Mutating a minibinder against the protease Prp

The target was the ribosomal processing cysteine protease Prp from Eubacteriales.

Target sequence: MISVIVNREGSSIRAIYANGHAGYADPGQDIICSAVSTLLFTSASALEDICGYDSETFFQIKGEGTEDVNLRITVPDTGDDETKDRAQVIMRTCELGLIGIARDYNDSKFKYVEIINSRTPEV

Starting binder sequence: SLDLSDDTLEGMGKAFLPVAVVAGENGASPRDVARRLRDVFAPLADGEISPDELRRAFDEIRDEIEREARRR

A model of the two together, with the target as the first chain:
Amino acid sequence: MISVIVNREGSSIRAIYANGHAGYADPGQDIICSAVSTLLFTSASALEDICGYDSETFFQIKGEGTEDVNLRITVPDTGDDETKDRAQVIMRTCELGLIGIARDYNDSKFKYVEIINSRTPEV
Amino acid sequence: SLDLSDDTLEGMGKAFLPVAVVAGENGASPRDVARRLRDVFAPLADGEISPDELRRAFDEIRDEIEREARRR
């Protein structure tokens, strides 16, 4: 199972963490693991190209070359309001894609993707 | 500031997911597919946002990946 934690502060997505292995198919053929990874890599690339954030500061990849998904995006709290709005569009699009995977592939016997909402208190 | 409706965001997420699935089915790497997809968000940088244009851009990349796979 892949655990996806969507961390929010107020109405804003602060981070998305994806960890685990879907167990849908053999390694290299697991389309669920590939789909989750693609959504996060695309979102990270968009945050870098559109918002100007440095991926070394917001995007962590662990266990690259392994069978597991282990990816983390932490959205920087920098930039003007327009930049932050663009970042939120990117992150909400990613979240909706992840919700779509869970809805389309989970069934009554197997959960391949679980989405967990978490909150950071506002300062 | 950018003010996208909930229906627009849902449509973008729905278009985004099939691209990732089709890429995985055809053995494309997540990093390579991500490079193709990043330009779909370019209209956000210009402040010219058409939800239908964004949705169509995702669909075109999905179709392109499928066509490339069929040639092999």

Nothing here was measured: all structures and effects on binding are computed predictions.

1. With S1T+L37I+F41V, the binder's engagement with the target was predicted to be impaired. In the starting template, binder F41 lay against target A46, I50, I90 and T93, binder L37 met target T42, and binder S1 grazed target D85. The mutant could not be placed reliably. Shrinking F41 may have left a hydrophobic patch unfilled, but no mutation was tested alone. The template was kept.

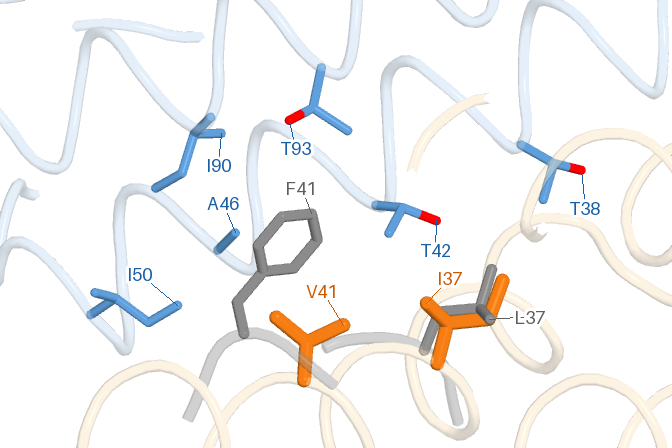
Binder F41V and L37I near target T42, A46, I50, I90 and T93, with old side chains gray, new ones orange and target residues blue. These views use one predicted model apiece and draw its polar contacts as dashes; the discussion ignores those that don't recur across predictions.

2. As far as modelled binding went, V21I was beneficial. On the binder's first helix, valine had only brushed target I31, A35 and Y105. Isoleucine, larger by a carbon, settled against Y105, probably burying more nonpolar surface on that aromatic residue. This mutant became the template.

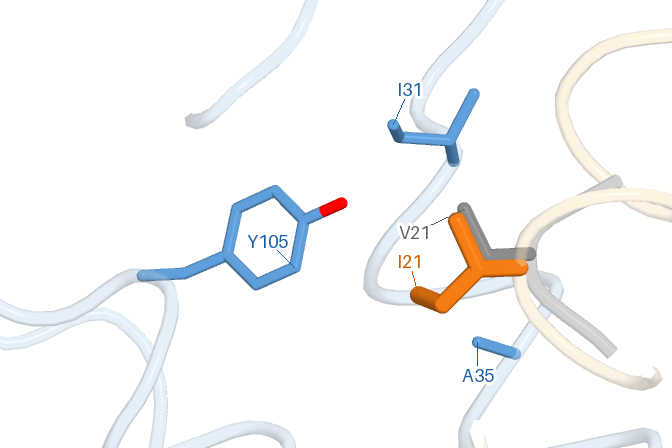
Binder V21I with target I31, A35 and Y105.

3. For the A34G mutant, the computed strength of binding grew. On the second helix, alanine had rested on target F41 and T42, whereas glycine only skimmed these and S45. A turn further along, binder R38 gained packing against target A46 and D49, although binder D39 also neared the like-charged D49. Losing the methyl group may have let the helix sit closer. A34G was carried forward.

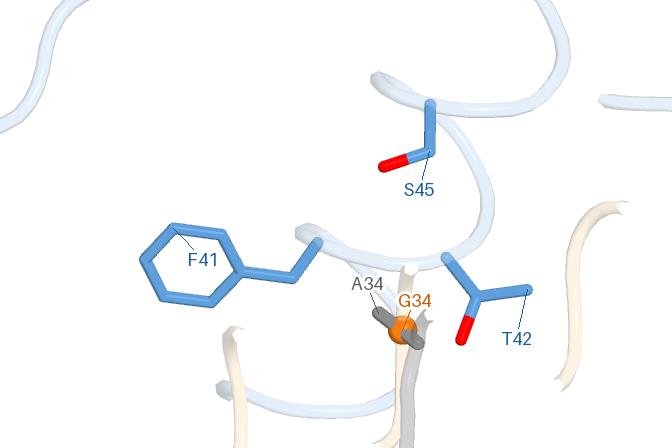
Binder A34G with target F41, T42 and S45.

4. Predicted binding, given L9F, dropped sharply. Leucine on the first helix had leaned on target R92, and phenylalanine reached V89 and L96 as well. Elsewhere, binder D6 gained a salt bridge to target R92 and binder F41 met target I50, while binder R38 left target A46. These contacts did not explain the loss, and the template kept leucine.

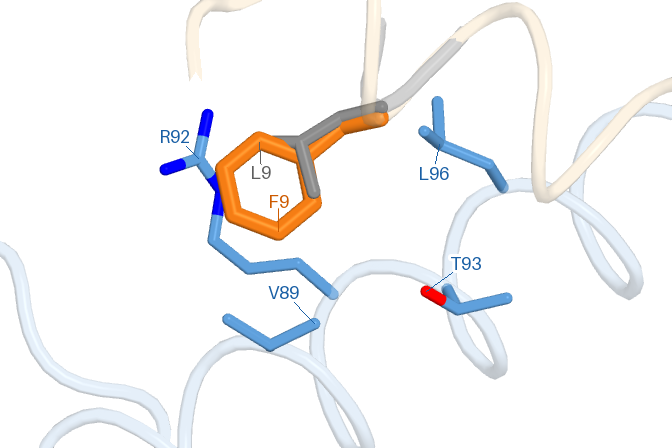
Binder L9F with target V89, R92, T93 and L96.

5. The read on L44S was a probable loss in affinity. Leucine on the second helix had nestled against target R86 and V89, with a backbone hydrogen bond to R86. Serine held no lasting contact, and new packing between binder P43 and target R86 apparently did not compensate. The mutation was dropped.

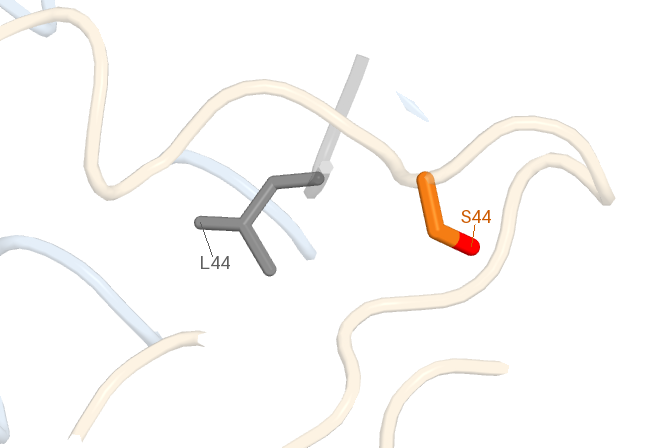
Binder L44S, with the old binder laid onto the new pose and no target residue near enough to draw.

6. When the binder took on G34N, its predicted engagement was severely impaired. Glycine had lain just within reach of target F41, T42 and S45, and asparagine yielded no dependable model of the complex. Since even alanine had fared worse than glycine, there was probably no room for an amide. The template stood.

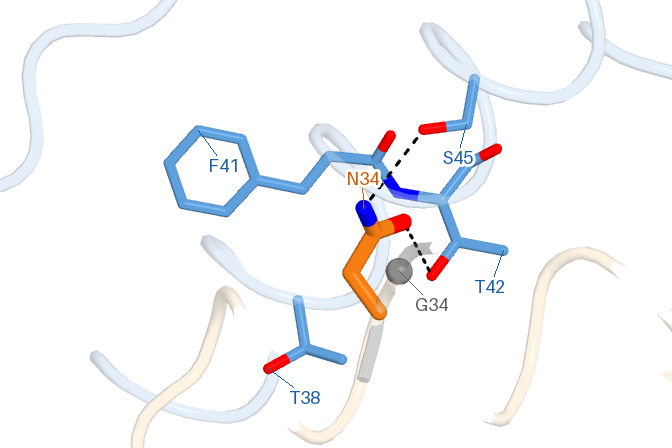
Binder G34N with target T38, F41, T42 and S45.

7. For computed binding, G34L was highly detrimental. With leucine replacing the glycine opposite target F41, T42 and S45, the binder again lacked a credible placement. Polar and hydrophobic side chains had now failed alike, pointing to size as the likely problem. Glycine stayed.

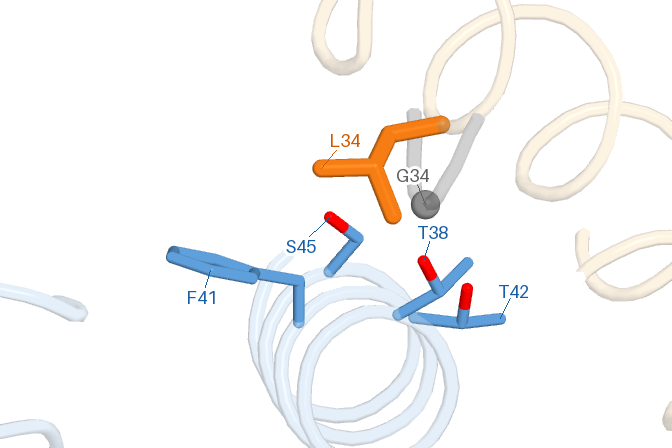
Binder G34L with target T38, F41, T42 and S45.

8. For the S1R+E10I+G24A mutant, the predicted strength of binding shrank greatly. Binder position 1 still only grazed target D85. On the first helix, light touches became firmer packing, with binder I10 on target L96 and binder A24 on target I31 and S34. Nothing in those contacts accounted for the decline, and all three mutations were discarded.

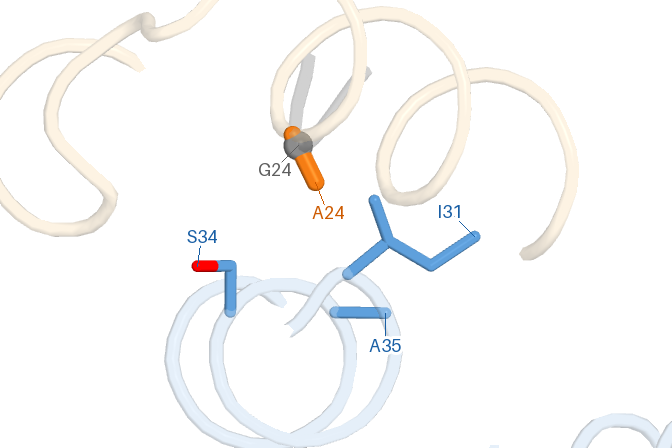
Binder G24A with target I31, S34 and A35.

9. Modelled binding, given P30L+A42E, fell steeply. Binder P30, early in the second helix, had fitted against target S37, T38 and F41, while binder A42 lightly touched target I50. No trustworthy complex emerged. Leucine may have spoiled proline's compact fit, or glutamate may have been repelled by nearby target D49. The template was unchanged.

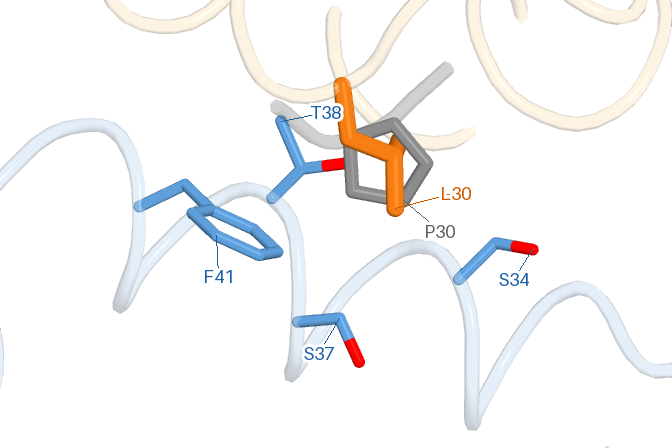
Binder P30L with target S34, S37, T38 and F41.

10. The verdict on R38E+D46A was a large expected loss in affinity. Binder R38 had lain along target S45, A46 and D49, forming a salt bridge with D49. Glutamate put a negative charge beside that aspartate, a plausible source of repulsion. Binder position 46 also lost its faint touch on target R86, and binder R31 its salt bridge to target E64, so the blame could have been shared. Neither mutation was kept.

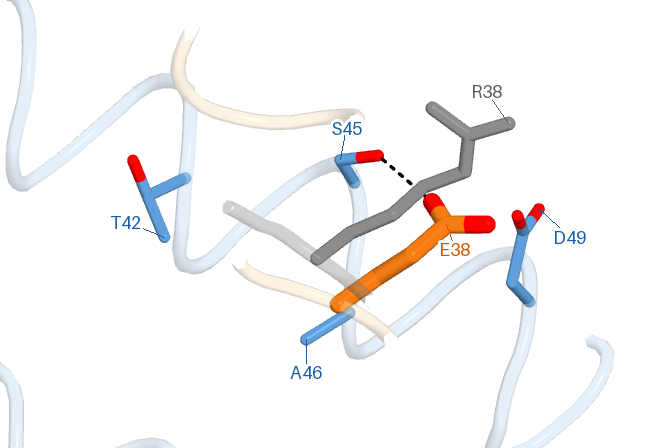
Binder R38E with target T42, S45, A46 and D49.

11. With L9K+R31Q+L44F, engagement was predicted to be badly impaired. In the template, binder L9 met target R92, binder R31 met target F41 and E64, and binder L44 met target R86 and V89. The mutant's position was too uncertain to trace new contacts. Lysine beside an arginine, a forfeited salt bridge or a bulkier ring could each have hurt. The template remained.

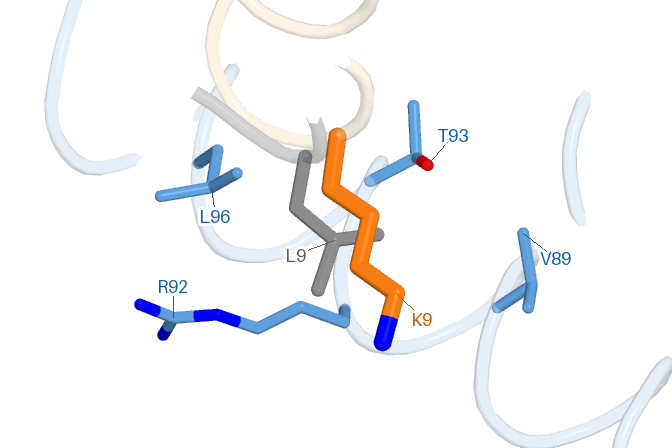
Binder L9K with target V89, R92, T93 and L96.

12. As far as predicted binding went, A20Y+R31E+G34Q was strongly detrimental. Binder A20 had been tucked against target A35, T38 and L39, where tyrosine probably lacked room. R31E reversed the charge facing target E64, and G34Q enlarged a position that had already resisted bulk. With no reliable bound arrangement, these explanations remained inferences. The mutant was set aside.

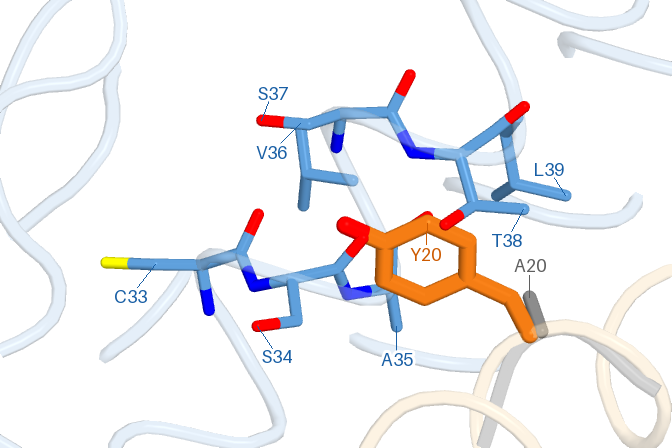
Binder A20Y, with the mutant laid onto the template's pose, near target A35, T38 and L39.

13. For the R38Y mutant, computed binding strength shrank drastically. Tyrosine could not reproduce arginine's salt bridge to target D49, and its rigid ring may have fitted poorly over target S45 and A46. No convincing complex was available to distinguish these effects. The template was retained.

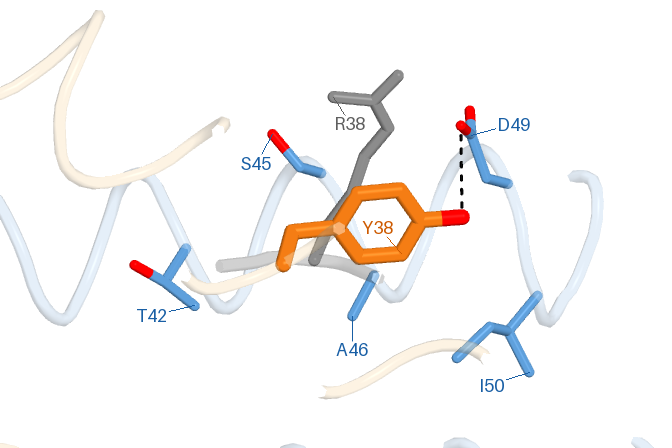
Binder R38Y with target T42, S45, A46, D49 and I50.

14. Expected binding, given L17M, rose. Leucine on the first helix had covered target G100 and I101, and methionine extended to G97 too. Glycines leave shallow hollows on a helix, which a flexible, unbranched side chain may follow better. Binder I21 also gained packing on target A35 and binder D6 paired with target R92, while binder L2 left target D85. This mutant became the template.

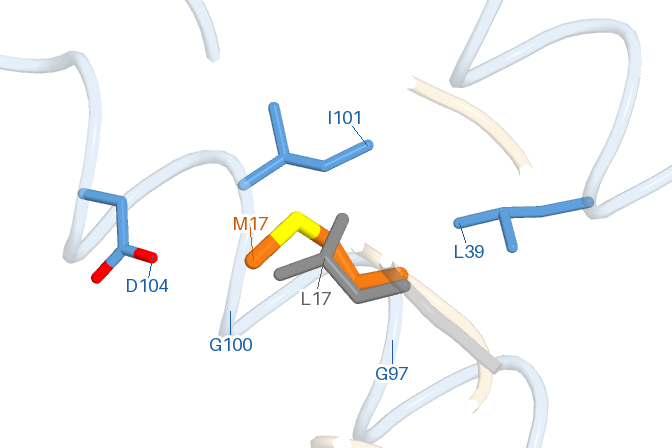
Binder L17M with target L39, G97, G100, I101 and D104.

15. The read on F16M+R38A was a probable gain in affinity. Binder F16 had contacted target L39, T42, T93 and C94, of which methionine kept L39 and T93. Binder A38 kept target S45 and A46 but gave up D49, with which arginine no longer formed a salt bridge in this template. Less bulk may have eased the helices into place, though neither mutation could be credited alone. Both were carried forward.

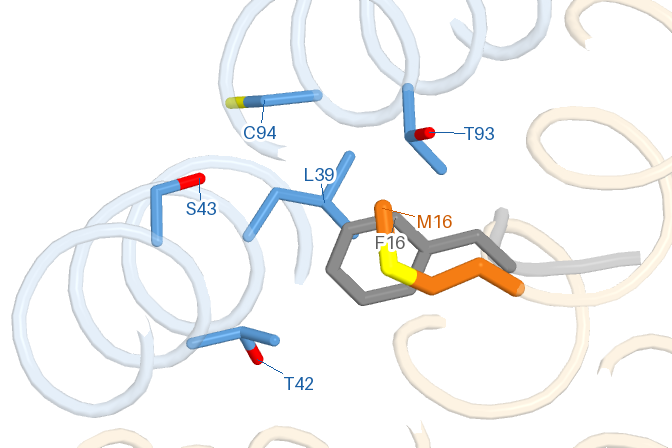
Binder F16M with target L39, T42, T93 and C94.

16. When the binder took on D6E+N26S+A42V, its predicted engagement was enhanced. Binder E6 preserved the salt bridge to target R92, and position 26 had no stable contact before or after. Binder V42 pressed on target D49 and I50, where alanine had only brushed I50. Binder A38 gained target T42 and binder A45 gained packing on target I50 and R86, while binder L44 lost its contacts. Valine was a plausible but unisolated cause. All three mutations entered the template.

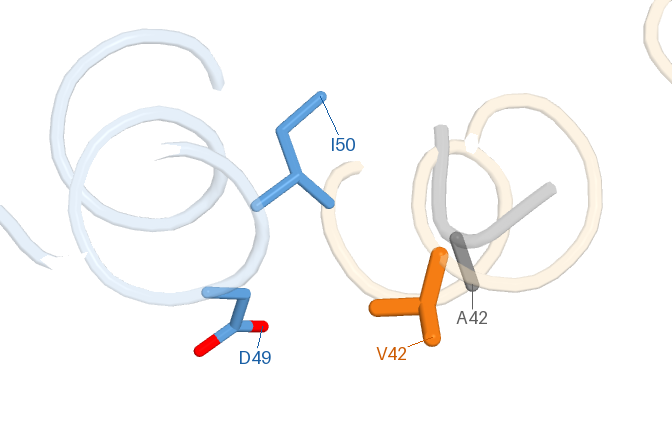
Binder A42V with target D49 and I50.

17. For modelled binding, A20I+V42Y was very detrimental. Binder I20 met the same target residues as alanine had, A35, T38 and L39, while binder Y42 only skimmed target D49 and I50, where valine had packed. Binder M16 lost target T93 and binder M17 lost target G97. Despite some new contacts elsewhere, the added bulk seemed to unseat the helices. The template was kept.

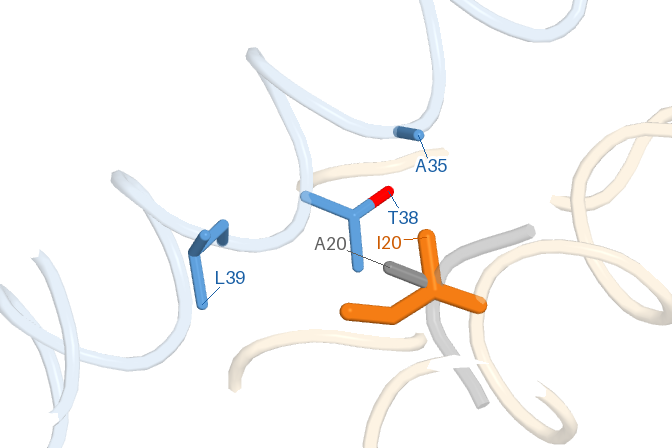
Binder A20I with target A35, T38 and L39.

18. Predicted binding, given E6D+G24S, stayed about level. Either acid at binder position 6 paired with target R92. Where glycine had grazed target I31 and S34, binder S24 lay against I31, S34 and A35, hydrogen bonding to S34 and the I31 backbone. Those bonds may merely have replaced bonds to water. The mutations were not adopted.

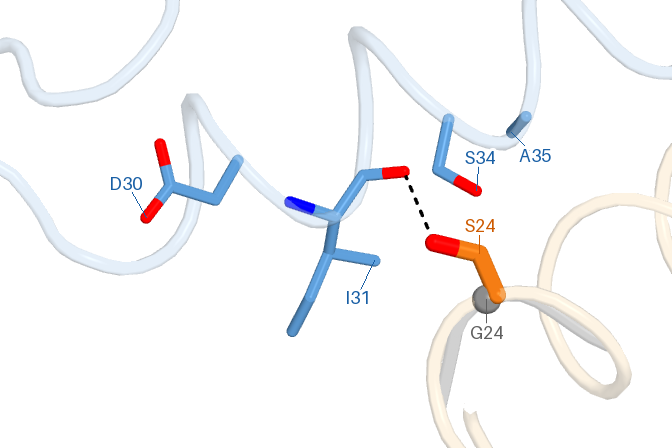
Binder G24S with target D30, I31, S34 and A35.

The best design was mutant 16, which carried D6E+F16M+L17M+V21I+N26S+A34G+R38A+A42V. Its interface was modelled with confidence, and it was predicted to bind far better than the starting binder.

Final binder sequence: SLDLSEDTLEGMGKAMMPVAIVAGESGASPRDVGRRLADVFVPLADGEISPDELRRAFDEIRDEIEREARRR

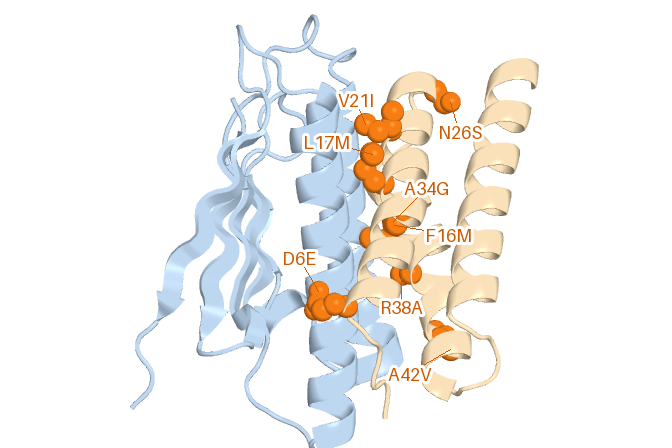
The whole final complex, with the target pale blue, the binder pale orange and side chains that differ from the start as orange spheres.

Against this target, the predictions favored two closely fitted helices with largely nonpolar contact faces. On the first, they favored flexible M17 over target G97, G100 and I101, and aliphatic I21 against target Y105, accompanied by M16 on target L39 and T93 and small A20 on target A35, T38 and L39. On the second, glycine was best of the residues tried at position 34. The best design also had compact P30 by target T38, small A38 over target S45 and A46, aromatic F41 on target A46, I90 and T93, and medium-sized V42 on target I50. An acid at binder position 6 paired with target R92, leucine suited position 9, and the backbone of binder A45 bonded to target R86.

The predictions argued against bulk at binder position 34, aromatic rings at 9 and 38, and serine at 44. Less certainly, because these came in combinations, they disfavored large residues at 20, tyrosine at 42, and acids facing target D49 or E64. Overall, they favored modest adjustments of fit, and added contacts alone did not reliably improve a design.